# Reviewing a minibinder for a bacterial four-helix bundle protein

The site on this target, a bacterial four-helix bundle protein, posed a problem of mixed chemistry. Its helices displayed aliphatic and aromatic side chains among glutamates and arginines, so a binder had to cover greasy patches while accommodating charges of both signs. The starting design was a 69-residue minibinder of two helices joined by a loop.

Target sequence: MTTNELKLRTKNFSILIINLVEKLPNSIAGKTIANQIIRSGTSVGANYRAVCRARSDREFISKMNIVLEEADETMFWLELIIDRKWFDINEVSNLLDEGNQLTAIFVSSLKTVNTRISNSKI

Starting binder: MKELKEILKILEKLLDKADEEKDEARDDFLENPDDDEAEARYYVANDIRHAIAKAVVALEIEIEEEEAQ

Here is the predicted structure of the unmutated complex.
Amino acid sequence: MTTNELKLRTKNFSILIINLVEKLPNSIAGKTIANQIIRSGTSVGANYRAVCRARSDREFISKMNIVLEEADETMFWLELIIDRKWFDINEVSNLLDEGNQLTAIFVSSLKTVNTRISNSKI
Amino acid sequence: MKELKEILKILEKLLDKADEEKDEARDDFLENPDDDEAEARYYVANDIRHAIAKAVVALEIEIEEEEAQ
Repeated sequence: MTTNELKLRTKNFSILIINLVEKLPNSIAGKTIANQIIRSGTSVGANYRAVCRARSDREFISKMNIVLEEADETMFWLELIIDRKWFDINEVSNLLDEGNQLTAIFVSSLKTVNTRISNSKI
Repeated sequence: MKELKEILKILEKLLDKADEEKDEARDDFLENPDDDEAEARYYVANDIRHAIAKAVVALEIEIEEEEAQ
């Protein structure tokens, strides 16, 4: 997967999150969760763009860990939304699957770079 | 119930402050990715903010459920 393809996927993930938030209930918990998942979900794409500007493997790892933290938080809020039964699972299965796939890609990318650093140490 | 809503107000103010600290810590870490202190500041700030956010939501759910009784 190219850097540009992943930039597009993370941007589209943000769009999916925004669309979900528009359908959340207007209750106090619903409004708070909407604010939280919008912040973490859109931060995945925003911070991934910073990863793409990394000038060293250490810079890449540091910035990608931020992306992974935001993705993990997003998945937590999504799981809570699902547990509240505010949506039919069919309405959110696409978003859940995409979040899991992106997380796996970020983990794999970190593993690849960590392995390269270990192999290049003198 | 009144006590829960007063606690919620306190937690909401703490969350605002934790949001500010996380944002500052993240920006500093992004600008200084090799700085171990900037990295530690970010992870601590992120963990604290997330814990407070979880507490806010848990309390909001509890309040809503009690009002529905």

All structures and outcomes here were computed predictions of the interface, not measurements. Each trial made swaps in the parent, the best binder up to that point, and was compared with it.

## Trial 1: F29H, Y43F

F29H with Y43F ranked worse. The binder's Phe29 had rested against target Ser62 and Ile66, whereas the more polar His29 reached only Ser62. Phe43 added target Asn65 to its contact with Glu69, but binder Lys22 lost its salt bridge to target Glu73. Poorer cover of hydrophobic Ile66 may have contributed.

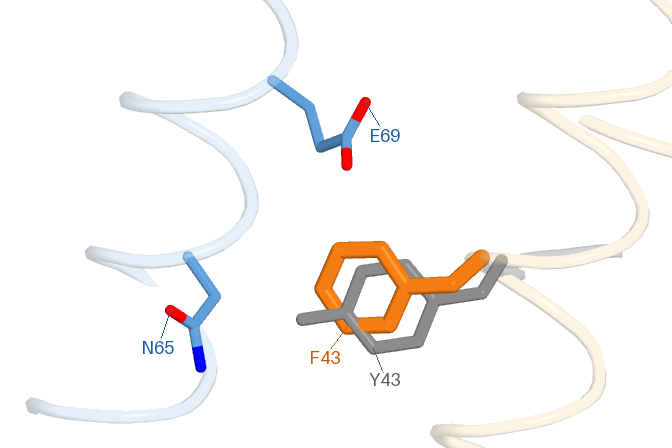
Y43F beside target Asn65 and Glu69, with the old side chain gray, the new one orange and target residues blue. Dashes in these pictures mark polar contacts in a single prediction; the text follows the consensus of the predictions, so the two can differ.

## Trial 2: R49Y, E64M

With R49Y and E64M, predicted binding was far weaker, and the binder could not be placed reliably. In the parent, Arg49 had bonded to target Gln36 and Glu73, and Glu64 to target Ser27 and the backbone of Ile28 and Ala29. Methionine could hardly replace those carboxylate hydrogen bonds, though neither swap was tested alone.

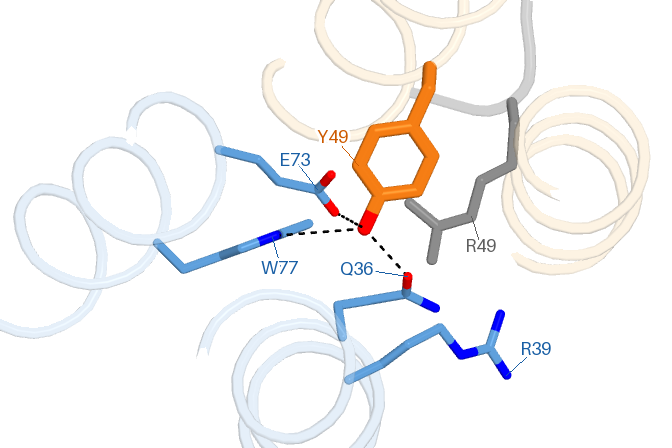
R49Y near target Gln36, Arg39, Glu73 and Trp77.

## Trial 3: L15E, D36S, A53Y

The swaps L15E, D36S and A53Y were strongly disfavored by the calculation and gave no dependable complex. Binder Leu15 and Asp36 had only grazed the target, while Ala53 had sat against target Trp77. Crowding by the much larger tyrosine was a plausible cause.

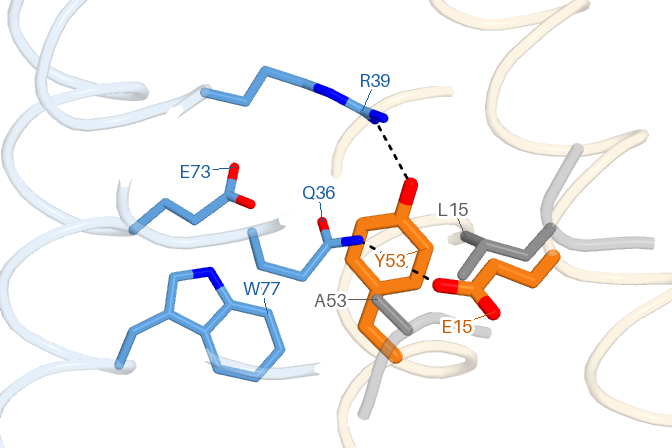
A53Y and L15E with target Gln36, Arg39, Glu73 and Trp77.

## Trial 4: F29L, R49T

F29L and R49T were predicted to boost binding, and both were carried forward. On the binder's first helix, Leu29 kept a hydrophobic contact with target Ile66. On the second, Thr49 merely brushed target Gln36, giving up arginine's salt bridge to Glu73 but also its closeness to the target's like-charged Arg39.

Binder Asp19 gained a hydrogen bond to target Gln36, while binder Arg26 and Tyr42 gained a salt bridge and a hydrogen bond, respectively, to target Glu70. Relief of repulsion and these new bonds may have outweighed the losses.

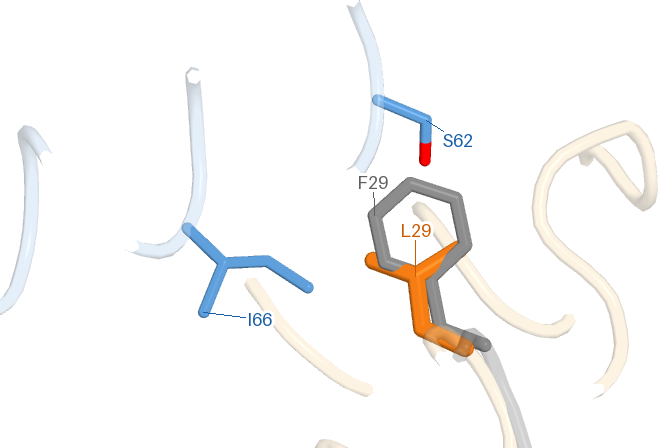
F29L next to target Ser62 and Ile66.

## Trial 5: R26Y, N46S, I61Y

Together, R26Y, N46S and I61Y ranked far worse, leaving the binding geometry uncertain. The parent's Arg26 had paired with target Glu70, its Asn46 had hydrogen-bonded to Glu69, and its Ile61 had touched Arg84. Lost charge, shorter reach and added bulk were all possible causes.

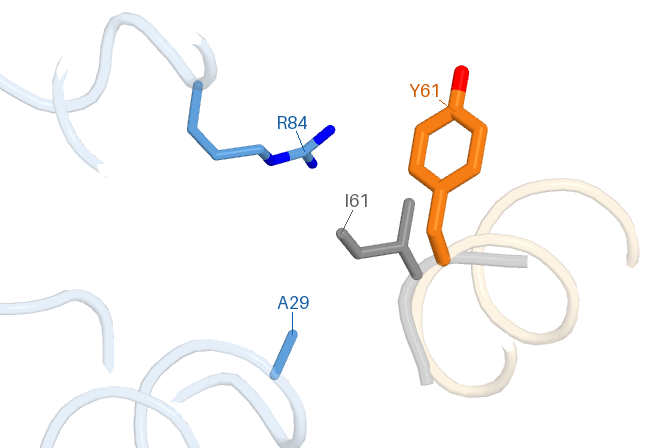
I61Y, laid onto the parent's pose, with target Ala29 and Arg84.

## Trial 6: D34Y, E60L, E64W

D34Y, E60L and E64W were predicted to diminish binding. In the binder's loop, Tyr34 traded bonds to target Arg58 for a hydrogen bond to Ser56. Late in the second helix, Leu60 lost the hydrogen bond to target Thr32, and Trp64 exchanged bonds to the target backbone for contact with Ala29, Arg84 and Trp86. The new packing apparently did not repay the polar losses.

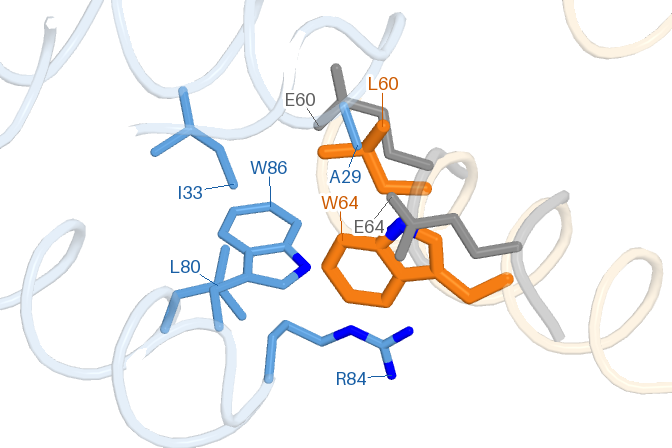
E64W and E60L among target Ala29, Ile33, Leu80, Arg84 and Trp86, with the parent laid onto the new pose.

## Trial 7: R26T, A53Q

The pair R26T and A53Q was computed to be unfavorable. Binder Gln53 made new hydrogen bonds to target Gln36 and Glu73, but Thr26 could not keep the salt bridge to target Glu70. The binder's Tyr42 also lost its bond to Glu70, and its His50 and Lys54 lost contact with target Phe76. Extra hydrogen bonds thus did not guarantee a better interface.

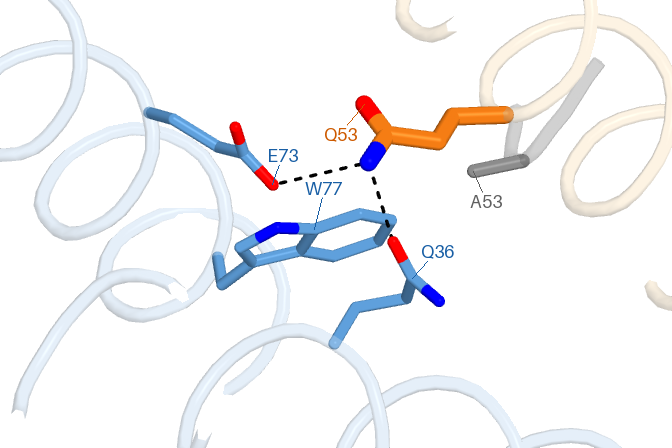
A53Q with target Gln36, Glu73 and Trp77.

## Trial 8: D34E, H50F

Predicted binding was stronger with D34E and H50F, and this variant became the parent. Binder His50 had contacted only target Phe76, whereas Phe50 lay against Glu73, Phe76 and Trp77. Binder Glu34 lost the salt bridge to target Arg58 but hydrogen-bonded to Ser56. A nonpolar ring on the aromatic patch seemed the likelier benefit, although the swaps were not separated.

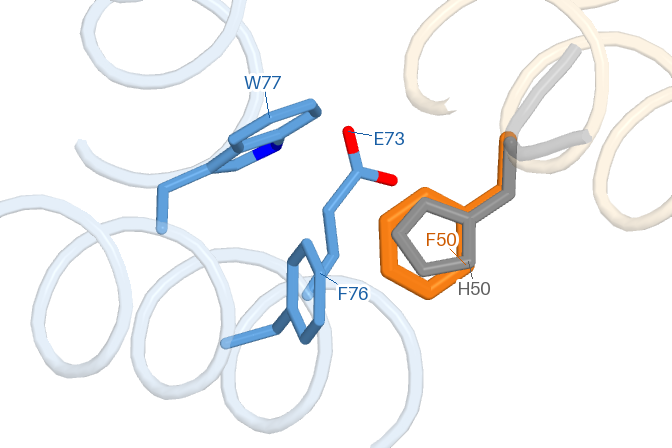
H50F beside target Glu73, Phe76 and Trp77.

## Trial 9: V56I, E64S

V56I with E64S was disfavored by the calculation. Binder Ile56 made fuller contact with target Thr32, but the short Ser64 lost glutamate's hydrogen bonds to target Ser27 and the backbone of Ile28 and Ala29. Binder Glu60 also let go of Thr32, suggesting that this end of the helix had loosened.

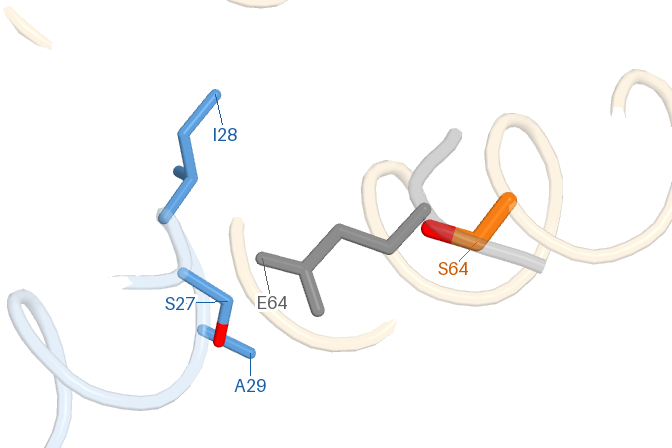
E64S near target Ser27, Ile28 and Ala29.

## Trial 10: E12R, R26K, E34D

E12R, R26K and E34D left predicted binding about the same, so the parent stayed. Binder Lys26 preserved the salt bridge to target Glu70 and added a hydrogen bond to Ser43. Binder Asp34 lost hydrogen bonds to target Ser56 and Arg58, and Arg12 only skimmed target Ile28. Gains and losses may have cancelled.

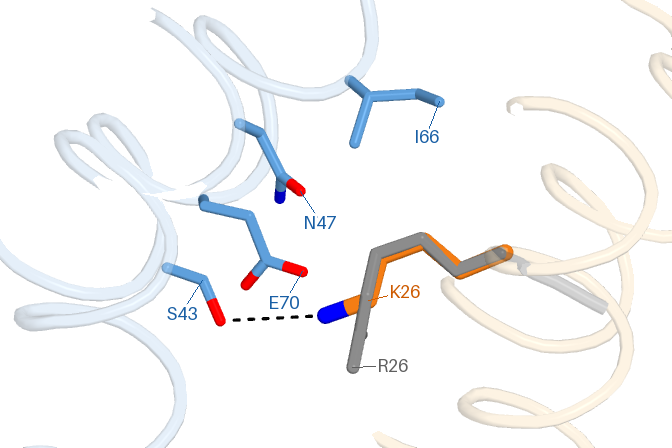
R26K among target Ser43, Asn47, Ile66 and Glu70.

## Trial 11: L30E, A53M, K54M

L30E, A53M and K54M were predicted to diminish binding sharply, and no trustworthy placement emerged. The parent's Leu30 had covered target Lys63 and Ile66, its Ala53 had fitted against Gln36 and Trp77, and its Lys54 had lain along Phe76. A charge beside Ile66 or extra bulk beside Trp77 could have spoiled the fit.

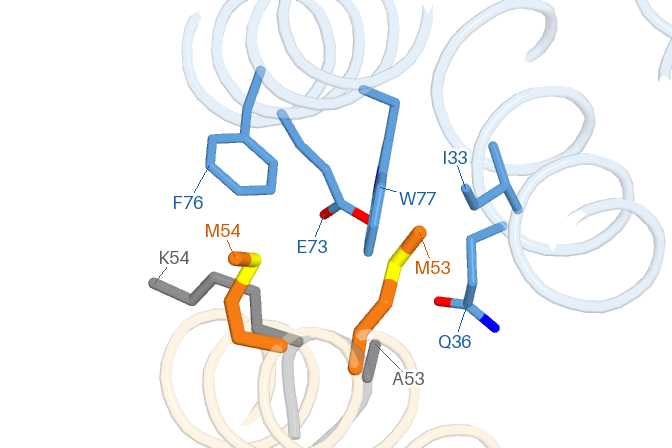
A53M and K54M, laid onto the parent's pose, with target Ile33, Gln36, Glu73, Phe76 and Trp77.

## Trial 12: E12Q, P33Y

E12Q and P33Y ranked about level with the parent and were not kept. Binder position 12 made no lasting contact in either form. In the loop, Tyr33 still touched target Glu59 and reached Arg58 instead of Lys63, but lost the backbone hydrogen bond to Ser62.

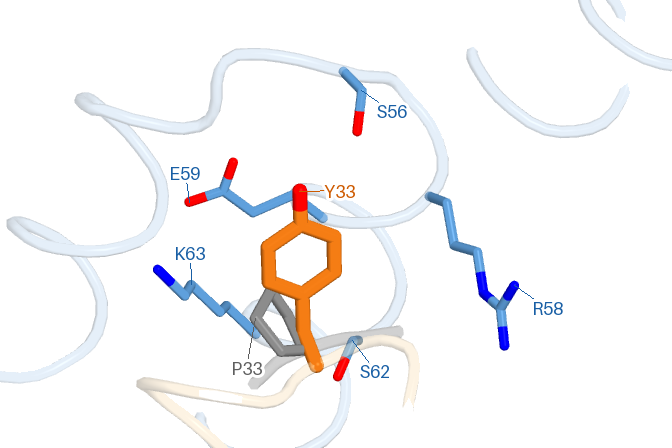
P33Y with target Ser56, Arg58, Glu59, Ser62 and Lys63.

## Trial 13: R26K, P33F, E34D

The combination of R26K, P33F and E34D was computed to be roughly neutral and was set aside. Binder Lys26 again paired with target Glu70, and Asp34 lost the bond to target Ser56. Binder Phe33 met target Arg58 and Glu59 while keeping the backbone bond to Ser62, so a ring here again brought no evident advantage.

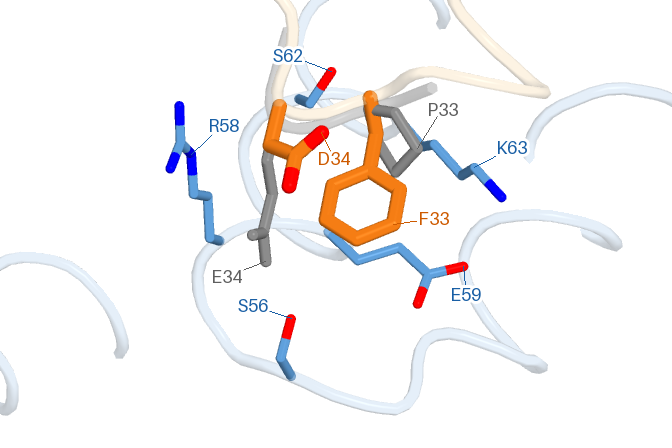
P33F and E34D near target Ser56, Arg58, Glu59, Ser62 and Lys63.

## Trial 14: K22R, E34D

Predicted binding hardly changed with K22R and E34D, and the parent was retained. Binder Lys22 had bridged target Glu70 and Glu73, whereas Arg22 engaged only Glu73. Binder Asp34 exchanged the hydrogen bond to target Ser56 for a salt bridge to Arg58. Both swaps conserved charge, perhaps explaining the tolerance.

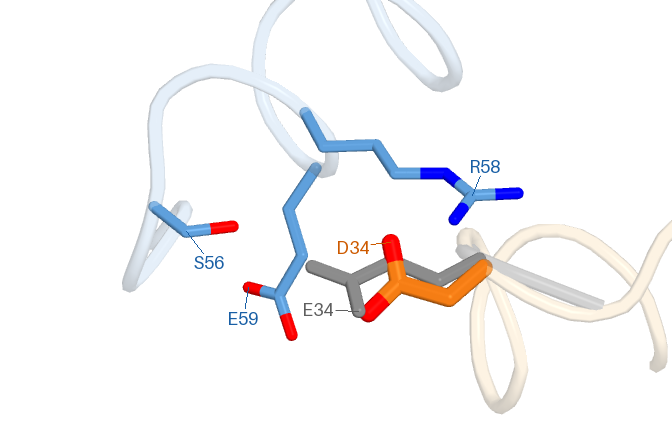
E34D beside target Ser56, Arg58 and Glu59.

## Trial 15: P33A, Y42W, E60G

P33A, Y42W and E60G were favored by the calculation and passed into the parent. Binder Ala33 kept proline's contacts. Trp42 gave up the hydrogen bond to target Glu70 but spread across Ile66 and Glu69. Gly60 shed most of glutamate's contacts, while binder Leu8 came against target Ile28.

Broader nonpolar contact may have helped. However, the binder also lost the Arg26 salt bridge to target Glu70 and the Asn46 bond to target Glu69, so the contacts did not fully explain the gain.

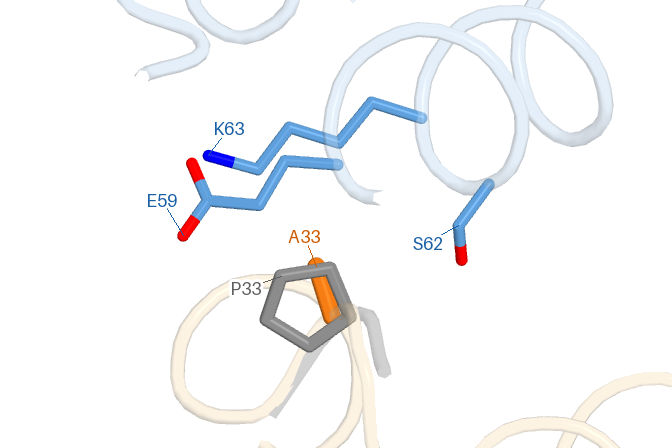
P33A with target Glu59, Ser62 and Lys63.

## Trial 16: D16S, Y43F

D16S with Y43F ranked about the same and was not adopted. Binder position 16 stayed off the interface, and Phe43 again added contact with target Asn65. The tyrosine hydroxyl looked dispensable, which pointed tentatively to F29H as the liability in trial 1.

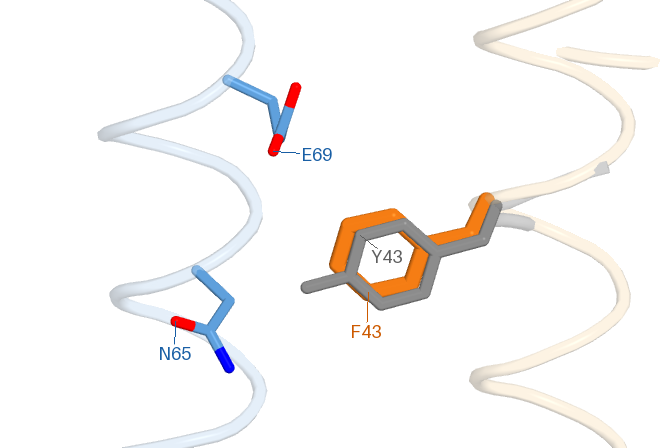
Y43F next to target Asn65 and Glu69.

## Trial 17: I7T, D19V, D35S

The calculation was largely indifferent to I7T, D19V and D35S, so the parent stood. Binder positions 7 and 35 had little or no target contact. Val19 lost aspartate's hydrogen bond to target Gln36 and salt bridge to Arg39, and the contacts did not reveal why this cost so little.

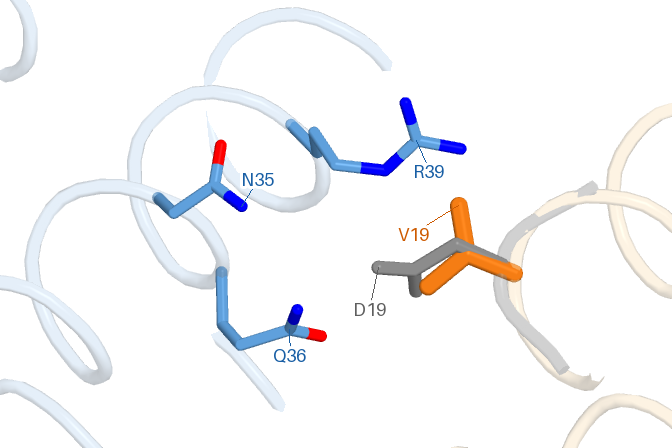
D19V near target Asn35, Gln36 and Arg39.

## Trial 18: D19V, I61L

D19V and I61L left predicted binding essentially unchanged, and neither was kept. Binder Leu61 touched target Ala29 and Arg84 just as isoleucine had. Binder Val19 again forfeited aspartate's polar bonds, suggesting that they contributed less than their appearance implied.

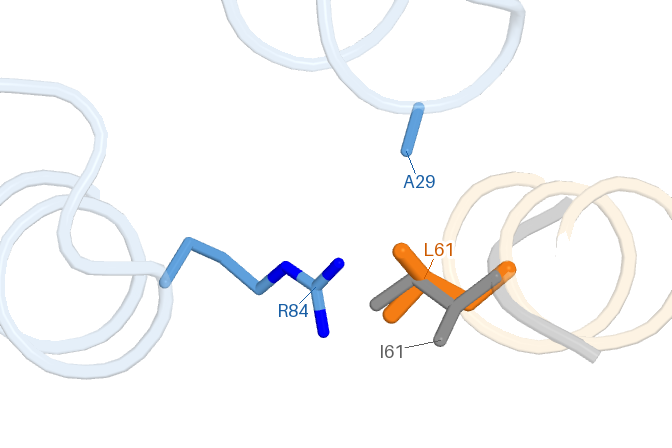
I61L beside target Ala29 and Arg84.

## Trial 19: L8E, A53I

L8E and A53I ranked far worse. Binder Glu8 still touched target Ile28, now setting a charge against a hydrophobic side chain, and Ile53 still met target Gln36 and Trp77. Farther away, the binder's Leu30, Ala33 and Glu34 lost contacts with target Ile66, Lys63 and Ser56, respectively. The branched isoleucine may have wedged the helices apart, though either swap could have been responsible.

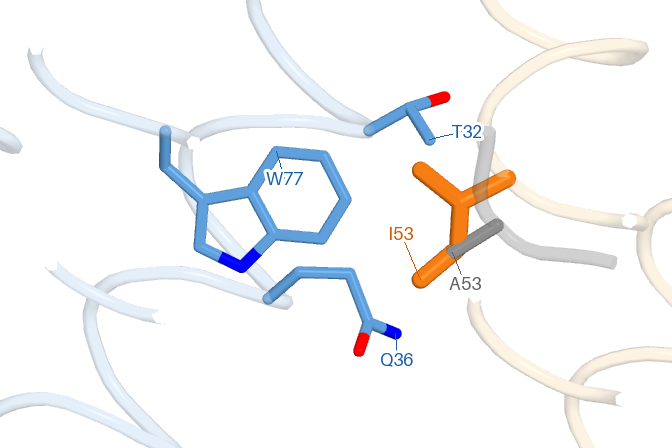
A53I with target Thr32, Gln36 and Trp77.

## The resulting design

The best design came from trial 15 and ranked far better than the start, with a confidently predicted interface. It carried F29L, P33A, D34E, Y42W, R49T, H50F and E60G.

Final binder: MKELKEILKILEKLLDKADEEKDEARDDLLENAEDDEAEARWYVANDITFAIAKAVVALGIEIEEEEAQ

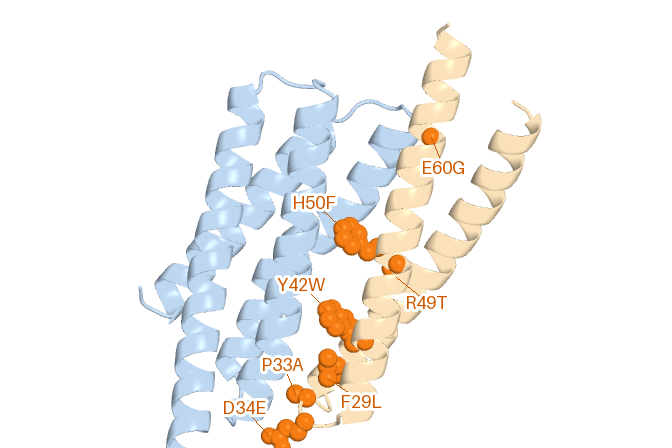
The final complex, with the target pale blue, the binder pale orange and side chains that differ from the start as orange spheres.

## What the predictions favored

The predictions favored nonpolar cover of the target's hydrophobic patches, although swaps always came in groups and single-position preferences remained inferences. The binder's Leu29, Leu30 and Trp42 surrounded target Ile66, its Phe50, Ala53, Lys54 and Val57 covered target Phe76 and Trp77, and its Leu8 met target Ile28.

Polar residues completed the interface. Binder Lys22 paired with target Glu70 and Glu73, Asp23 with target Arg39, and Glu65 with target Arg84, while Glu64 hydrogen-bonded to the target backbone at Ile28. The favored designs held a small, neutral threonine at binder position 49, and positions 19, 33 and 43 had some latitude, as did the choice of acid at 34.

The clearest thing to avoid was bulk at binder position 53, since every variant that enlarged this alanine ranked worse. So did every variant that replaced Glu64, removed the positive charge at 26, or put glutamate in place of Leu8 or Leu30.